How a nanobody can grip a helical face of adenylosuccinate lyase

What does a binder need in order to hold a surface made mostly of helices, rich in aromatic rings and dotted with arginines? Our target is bacterial adenylosuccinate lyase, an enzyme of purine synthesis, shown here as a stretch that may be only one domain. The binder is a nanobody. Every structure and every change in binding below is computed; none has been measured.

The target sequence: MLHRHLNHQRYTLAAIDDAIARGRWGDWAELRQAALSDPVLLDKIERVCQARTADPYAQRYHFWRHYAQQHRASA
The starting nanobody: QVQLVESGGGSVQAGGSLRLSCAASGVTVNRNLMGWFRQAPGKQREFVAAIMPGVTLGYYADSVKGRFTITRDNAKNTMYLQMDSLKPEDTAVYYCNAVGLFSGSYLQNYWGQGTQVTVSS

Structure prediction before any mutation:
């Protein structure tokens, strides 16, 4: 486990959107790692995804929306 | 060349079970975001389930959570959707989806042709 004191400050809403939309596996792994130790970041991820999942073809955002919801629920 | 081929659809009475398969070629199921979507007549395609590379935990739409299980078999390069306690509202064409996360398929978005699931009351 790697905890960073600035995880939620590193990830603005725009940075999260970019990581989801254009991220490779490594970018996604970093976002997952940061999110598991930061419930504020999970809330930000869900906020980014809510606006995008009205598009049924936005598969990356559908995944991250449900990822965020499940990990908050399983705290 | 990427192909995703769904199978295992059919007709079943409410309360029944079906197992869908998605056989992949040209991509590796354990190197992609793999997912199932569905589209009922007159409705938009909607998310059902997804699974990431290297993990066994699946992620599900609320409407199917607890009833559906997504898994993969890396040796057969195949993803599965086990559907239990089926309801008439689960009637739809089910589509396999792969989204690239690694250099060979980065940003590529692949869909299968779909398999029909019909649940009668």
């Amino acid at each position: 486990m790697l905890h960073r004191h600035l995880n939620h400050q590193r990830y603005t809403l725009a940075a999260i959107d970019d990581a989801i939309a254009r991220g490779r596996w490594g970018d996604w792994a970093e976002l997952r790692q940061a999110a598991l130790s930061d419930p504020v970041l999970l809330d930000k991820i869900e906020r980014v995804c809510q606006a995008r999942t009205a598009d049924p073809y936005a598969q990356r955002y559908h995944f991250w929306r449900h990822y965020a919801q499940q990990h908050r629920a399983s705290a | 060349q990427v192909q995703l081929v769904e199978s295992g659809g059919g007709s079943v009475q409410a309360g029944g079970s079906l197992r869908l398969s998605c056989a992949a070629s040209g991509v590796t199921v354990n190197r992609n975001l793999m997912g199932w979507f569905r589209q009922a007549p007159g409705k938009q395609r909607e998310f059902v389930a997804a699974i990431m590379p290297g993990v066994t935990l699946g992620y599900y739409a609320d409407s199917v959570k607890g009833r559906f299980t997504i898994t993969r078999d890396n040796a057969k390069n195949t993803m599965y959707l086990q559907m239990d306690s089926l309801k008439p509202e689960d009637t739809a064409v089910y589509y396999c989806n792969a989204v690239g996360l690694f250099s060979g398929s980065y940003l590529q978005n692949y869909w299968g042709q779909g398999t029909q699931v019909t649940v009668s009351s």

Residues are numbered sequentially along each chain shown, not by an antibody scheme. How does the starting design sit? In CDR1, L33 rests on the target's W28 and F63. In CDR2, M52 and Y59 spread over a patch that includes the target's F63 and Y67, and Y59 also hydrogen-bonds to H71. In CDR3, L101 meets W25 and W28, Y106 reaches R22 and R24, and N109 hydrogen-bonds to Q59. Framework residues F37, F47 and W111 cover the target's Y57, Q59, H62 and H66.

Begin in CDR1. L33 is greasy and touches two aromatic residues, so what happens if it becomes a tyrosine, L33Y? The variant is predicted to bind far worse, and the starting design remains the current lead. L33 touched W28 and F63; with Y33 the model finds no placement it can trust. Without one, the contacts cannot tell us why.

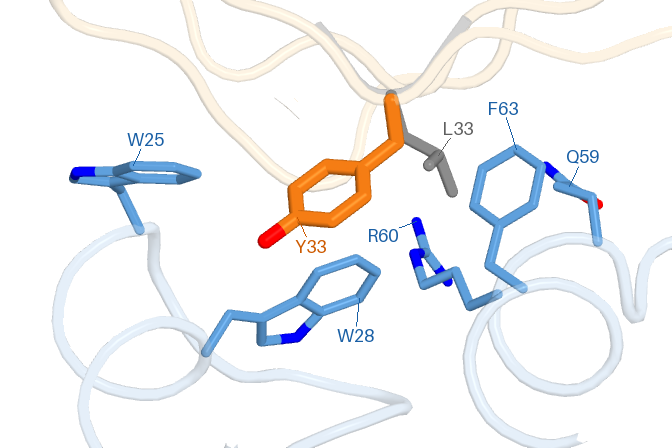
L33Y in close-up, with the old side chain gray, the new one orange and target residues, including W28 and F63, blue. Throughout, dashed lines are the polar contacts of just the one model drawn; the discussion ignores those that don't recur across predictions.

Now CDR3: what if G100D, Y106V and N109I arrive together? The modelled interaction gets much weaker, and all three are dropped. Y106 had bonded to the backbone of the target's R22 and lain against R24; V106 holds nothing steadily. I109 still touches Q59 but loses N109's hydrogen bond, and D100 has only a marginal contact with R60. Lost polar contacts probably contribute, though the three changes cannot be separated.

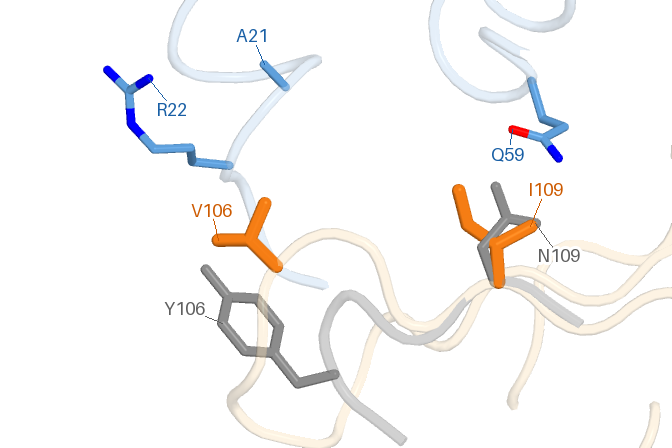
Y106V and N109I, with the old binder laid onto the new pose, near the target's R22 and Q59.

Suppose L33Y is tried again, this time with V29I beside it in CDR1 and N97S in CDR3: does the company matter? This variant is predicted to bind better than the start and becomes the current lead. Y33 now touches W28 and F63, just as L33 did. S97 hydrogen-bonds to the target's Q59, where N97 only lay against it, and I29, like V29, has no steady contact. The new polar bond may help, but credit belongs to the group.

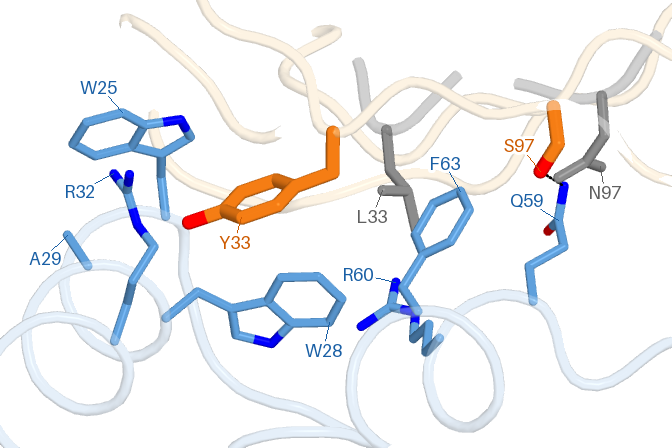
L33Y and N97S, beside the target's W28, Q59 and F63.

What would a proline do in CDR2, with Y59P joined by V99L and S105A in CDR3? The calculation strongly disfavors it, and the lead stands. P59 still covers F63, H66, Y67 and Q70, but loses the side-chain hydrogen bond Y59 made to the backbone of F63. L99 keeps most of V99's contacts, while A105 loses S105's bonds to R24 and W25. Proline and alanine side chains cannot hydrogen-bond, a likely part of the cost.

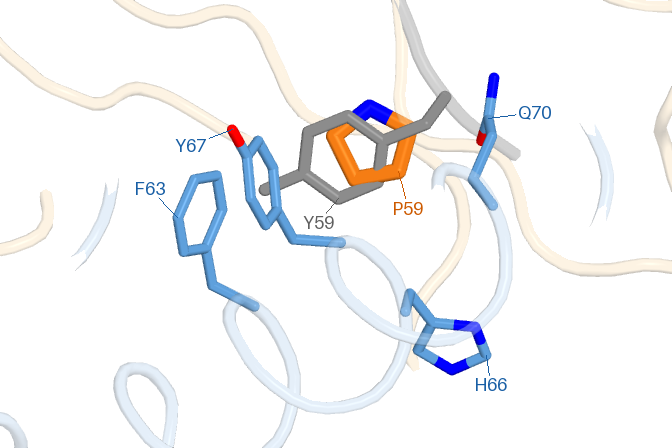
Y59P, over the target's F63, H66, Y67 and Q70.

N109 now hydrogen-bonds to the target's R60. Arginine is positive, so would a negative aspartate, N109D, serve better? Predicted affinity is lower, and N109 stays. D109 does form a salt bridge with R60, but N109's contact with Q59 disappears. Since this change stands alone, the inference is fairly direct: the added charge does not seem to repay what the neutral side chain offered.

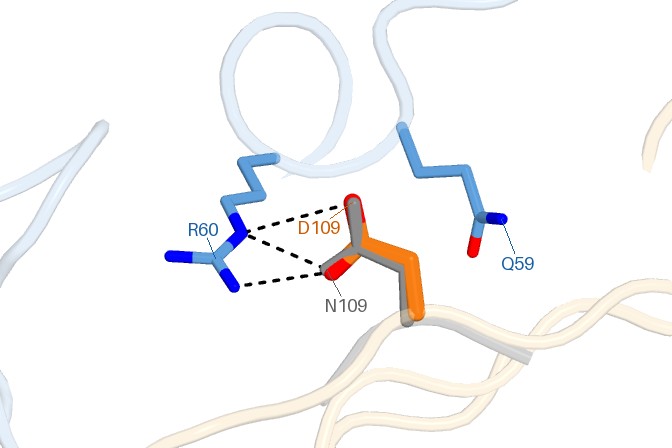
N109D, facing the target's Q59 and R60.

Could a longer acid do better? Consider N109E with Y33F, which removes only a hydroxyl, and G58T, which adds a side chain in CDR2. The variant is predicted to bind far worse, so none is kept. The lead had Y33 on W28 and F63, G58's backbone bonded to Q70, and N109 on R60. The model gives no dependable placement for the replacements, so the cause stays open.

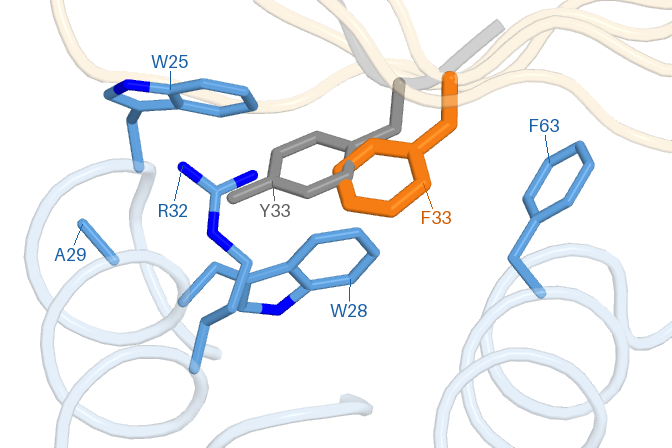
Y33F, near the target's W28 and F63.

What of G35E at the end of CDR1, with V55I and Y59P in CDR2? The modelled interaction is much weaker, and the lead is unchanged. G35 and V55 had only fleeting contact with F63 and R32, while Y59 was well engaged around F63 and Y67. Again no reliable pose emerges. Placing a large, charged glutamate where glycine sat may be part of the trouble, but the contacts cannot confirm it.

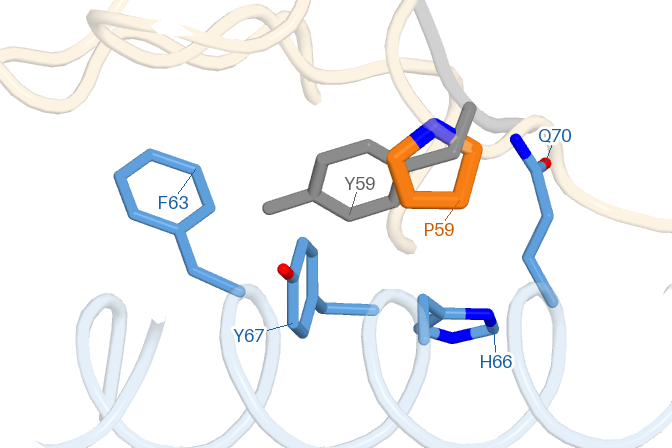
Y59P, laid onto the earlier design's pose, near the target's F63, H66, Y67 and Q70.

Are gentler swaps safer? R31K in CDR1 keeps the charge, L101I in CDR3 keeps the greasiness, and G58I in CDR2 adds bulk. Together they are heavily disfavored by the calculation, and the lead carries on. R31 and L101 had both rested on the target's W25, and G58's backbone had bonded to Q70. With no trustworthy pose for the variant, nothing shows which swap does the harm.

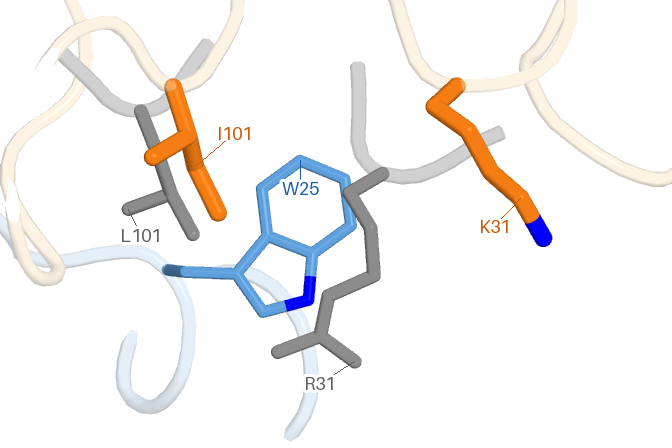
L101I and R31K, around the target's W25.

What if Y33L returns a leucine to CDR1, while V99P and N109D alter CDR3? This variant is predicted to bind far worse and goes no further. L33 still touches W28 and F63. P99, however, only grazes Q59 and R60, whereas V99 also covered W28 and F63. D109 again pairs with R60. The lost greasy contact at 99 is a plausible contributor, not a proven one.

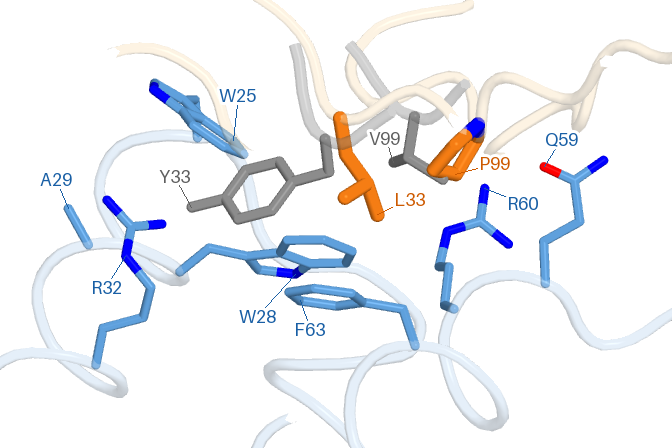
Y33L and V99P, among the target's W28, Q59, R60 and F63.

Next, how does the site receive S105R in CDR3, with Y33F in CDR1 and Y110L in CDR3? Predicted affinity falls sharply, and the lead holds. F33 keeps W28 and F63 and adds W64, and L110 keeps the backbone bond to Q59. But S105 had hydrogen-bonded to the target's R24, and R105 now sits close to it with the same positive charge. Repulsion there is the likeliest culprit.

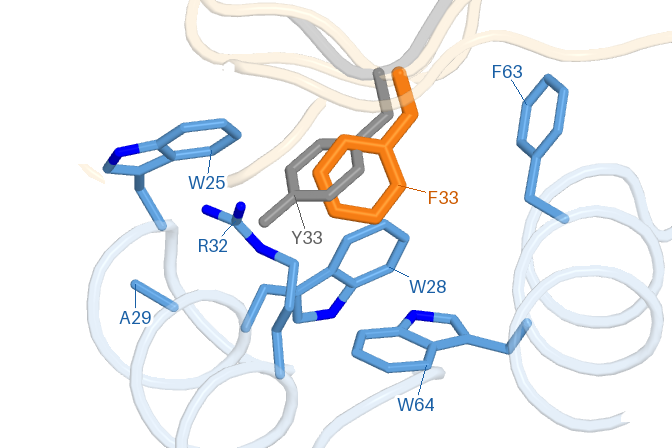
Y33F, near the target's W28, F63 and W64.

Can a residue that touches nothing matter? N32S in CDR1 offers a test. The variant is predicted to bind better, and S32 joins the current lead. Neither N32 nor S32 has a steady target contact, and G58's backbone bond to Q70 even drops out. The contacts do not explain the gain.

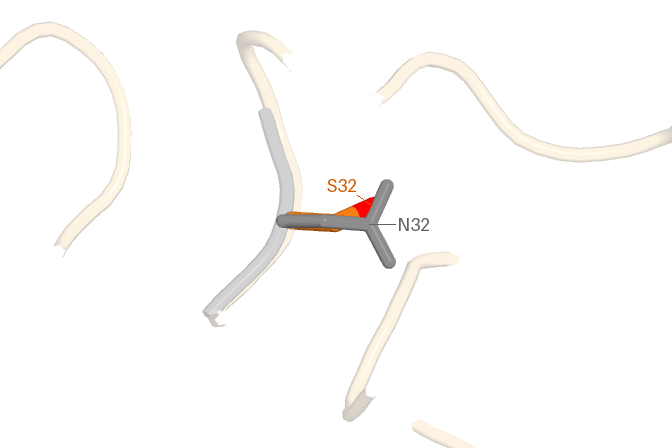
N32S, with no target residue close enough to be drawn.

What happens when polar groups enter a greasy part of CDR3, through L101S and L107R, with G35N in CDR1? The modelled interaction weakens greatly, and the lead is kept. N35 gains a hydrogen bond to Q59, and S101 still touches W25. L107, though, had covered R24, W25 and W28, and R107 holds none of them. A positive side chain is probably a poor replacement for leucine beside tryptophans and an arginine.

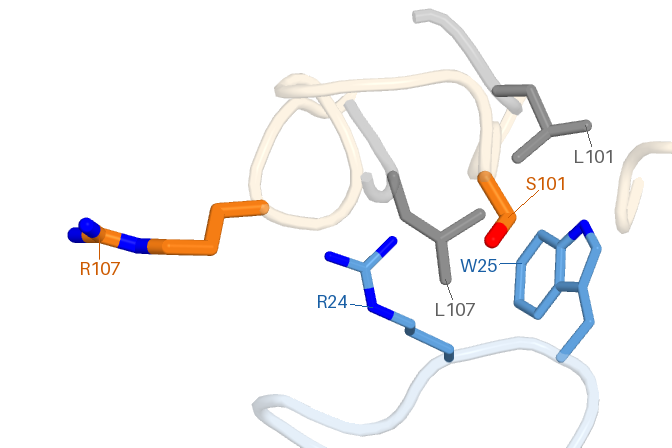
L107R and L101S, with the old binder laid onto the new pose, near the target's R24 and W25.

How about Y33L once more, now with R31S in CDR1 and S97N in CDR3? It is predicted to bind far worse, and all three are set aside. Yet L33 touches W25, W28, Q59 and F63, more than Y33 did; N97 keeps the bond to Q59, and S31 keeps its backbone bond to W25. F37 and F47 do lose F63, but the local contacts give no clear reason for so large a drop.

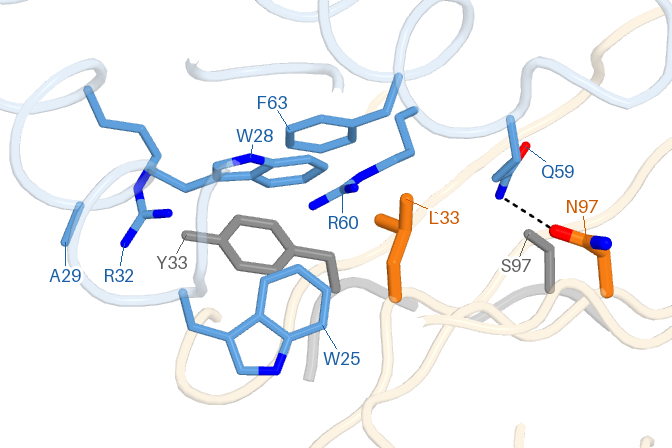
Y33L and S97N, among the target's W25, W28, Q59 and F63.

Does a positive charge in CDR3 always hurt? Take S103R alone. The calculation sees essentially no difference, so the lead remains as it was. Neither S103 nor R103 touches the target steadily, which fits the flat result.

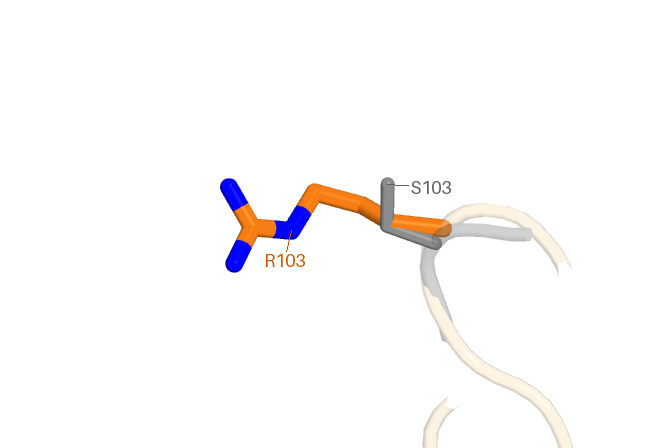
S103R, with no target residue close enough to be drawn.

Return to L107 and change it alone, to proline: L107P. The variant is predicted to bind far worse, and L107 stays. L107 covered R24, W25 and W28 and made a backbone bond to R60; P107 touches only R60. Losing greasy contact with two tryptophans is a reasonable explanation.

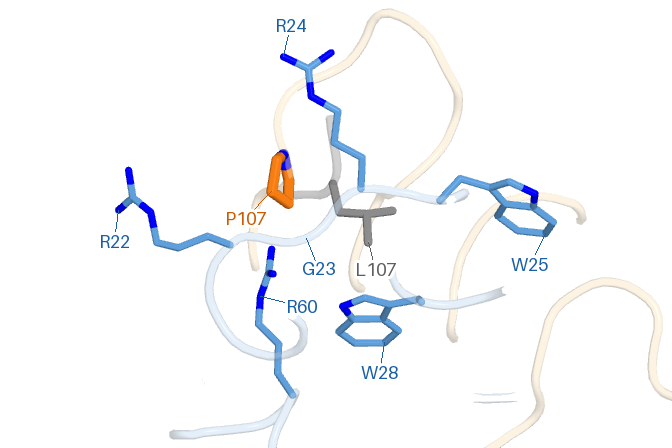
L107P, near the target's R24, W25, W28 and R60.

What if R31A trims CDR1 while S97N and N109D alter CDR3? The calculation disfavors the set by a wide margin, and the lead survives. A31 keeps the backbone bond to W25. N97 touches Q59 without S97's hydrogen bond, and D109 keeps only a salt bridge with R60, losing N109's contact with Q59. Weaker polar engagement of Q59 may contribute, but the set cannot be untangled.

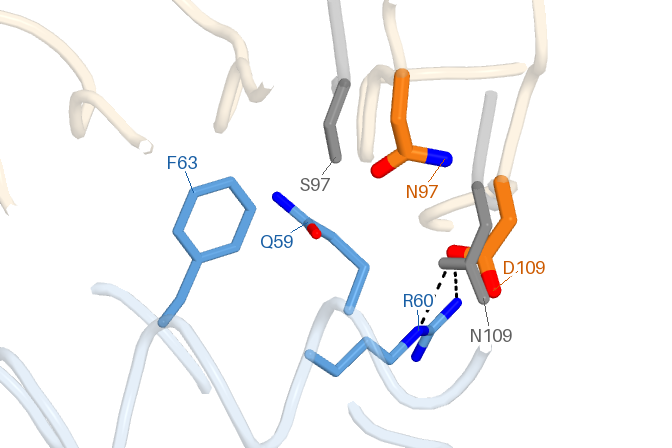
N109D and S97N, near the target's Q59, R60 and F63.

And if position 31 grows instead, with R31W in CDR1 beside A50V and V55T in CDR2? This variant is favored by the calculation and becomes the current lead. W31 keeps the backbone bond to W25 and now lies against that ring too. V50 still touches F63, as A50 did, and T55 touches nothing steadily. Contact between two aromatic side chains is a plausible source of the gain, though all three changes came together.

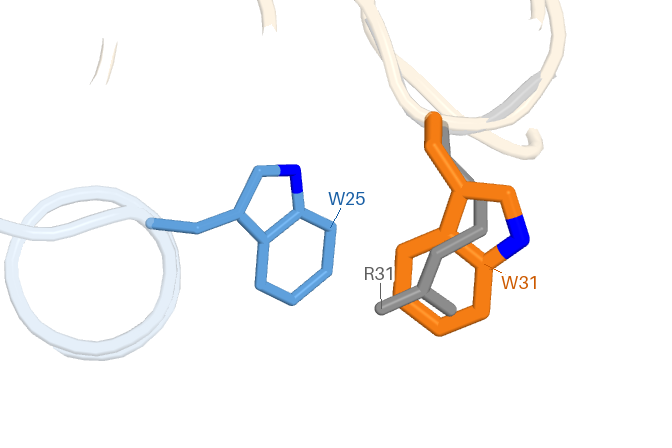
R31W, beside the target's W25.

That variant is the best of the series, and its predicted binding is far better than the start's. It carries V29I, R31W, N32S, L33Y, A50V, V55T and N97S.

The final nanobody: QVQLVESGGGSVQAGGSLRLSCAASGVTINWSYMGWFRQAPGKQREFVAVIMPGTTLGYYADSVKGRFTITRDNAKNTMYLQMDSLKPEDTAVYYCSAVGLFSGSYLQNYWGQGTQVTVSS

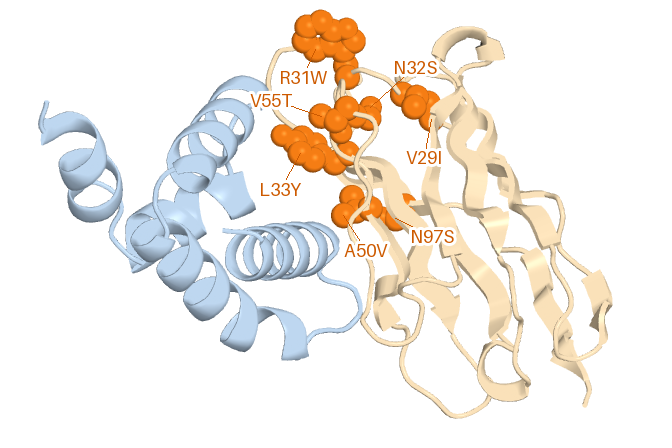
The whole final complex, target pale blue and binder pale orange, with side chains that differ from the start as orange spheres.

So what does this target want from a binder? The predictions favor broad, greasy and aromatic cover over its W25, W28 and F63, with neutral polar groups beside Q59 and R60. Keep leucine at 107: proline alone costs a great deal, and arginine appeared in a losing group. An aromatic at 31 looks promising against W25, though it was never tested alone. Tyrosine at 33 belongs to the best design, yet failed alone on the start, so its value seems to depend on its surroundings. Keep asparagine at 109, since aspartate alone is predicted to be worse despite its salt bridge. Serine at 97 suits Q59, and serine at 105 suits R24, where a positive charge looks risky. Tyrosine at 59 and glycine at 35 and 58 are sensible to keep, because every replacement sat in a losing group, though none was isolated. Serine at 32 helps for reasons the contacts do not show, and 103 seems tolerant. Framework residues F37, F47 and W111 add wide contact but were never varied, so their importance remains an inference.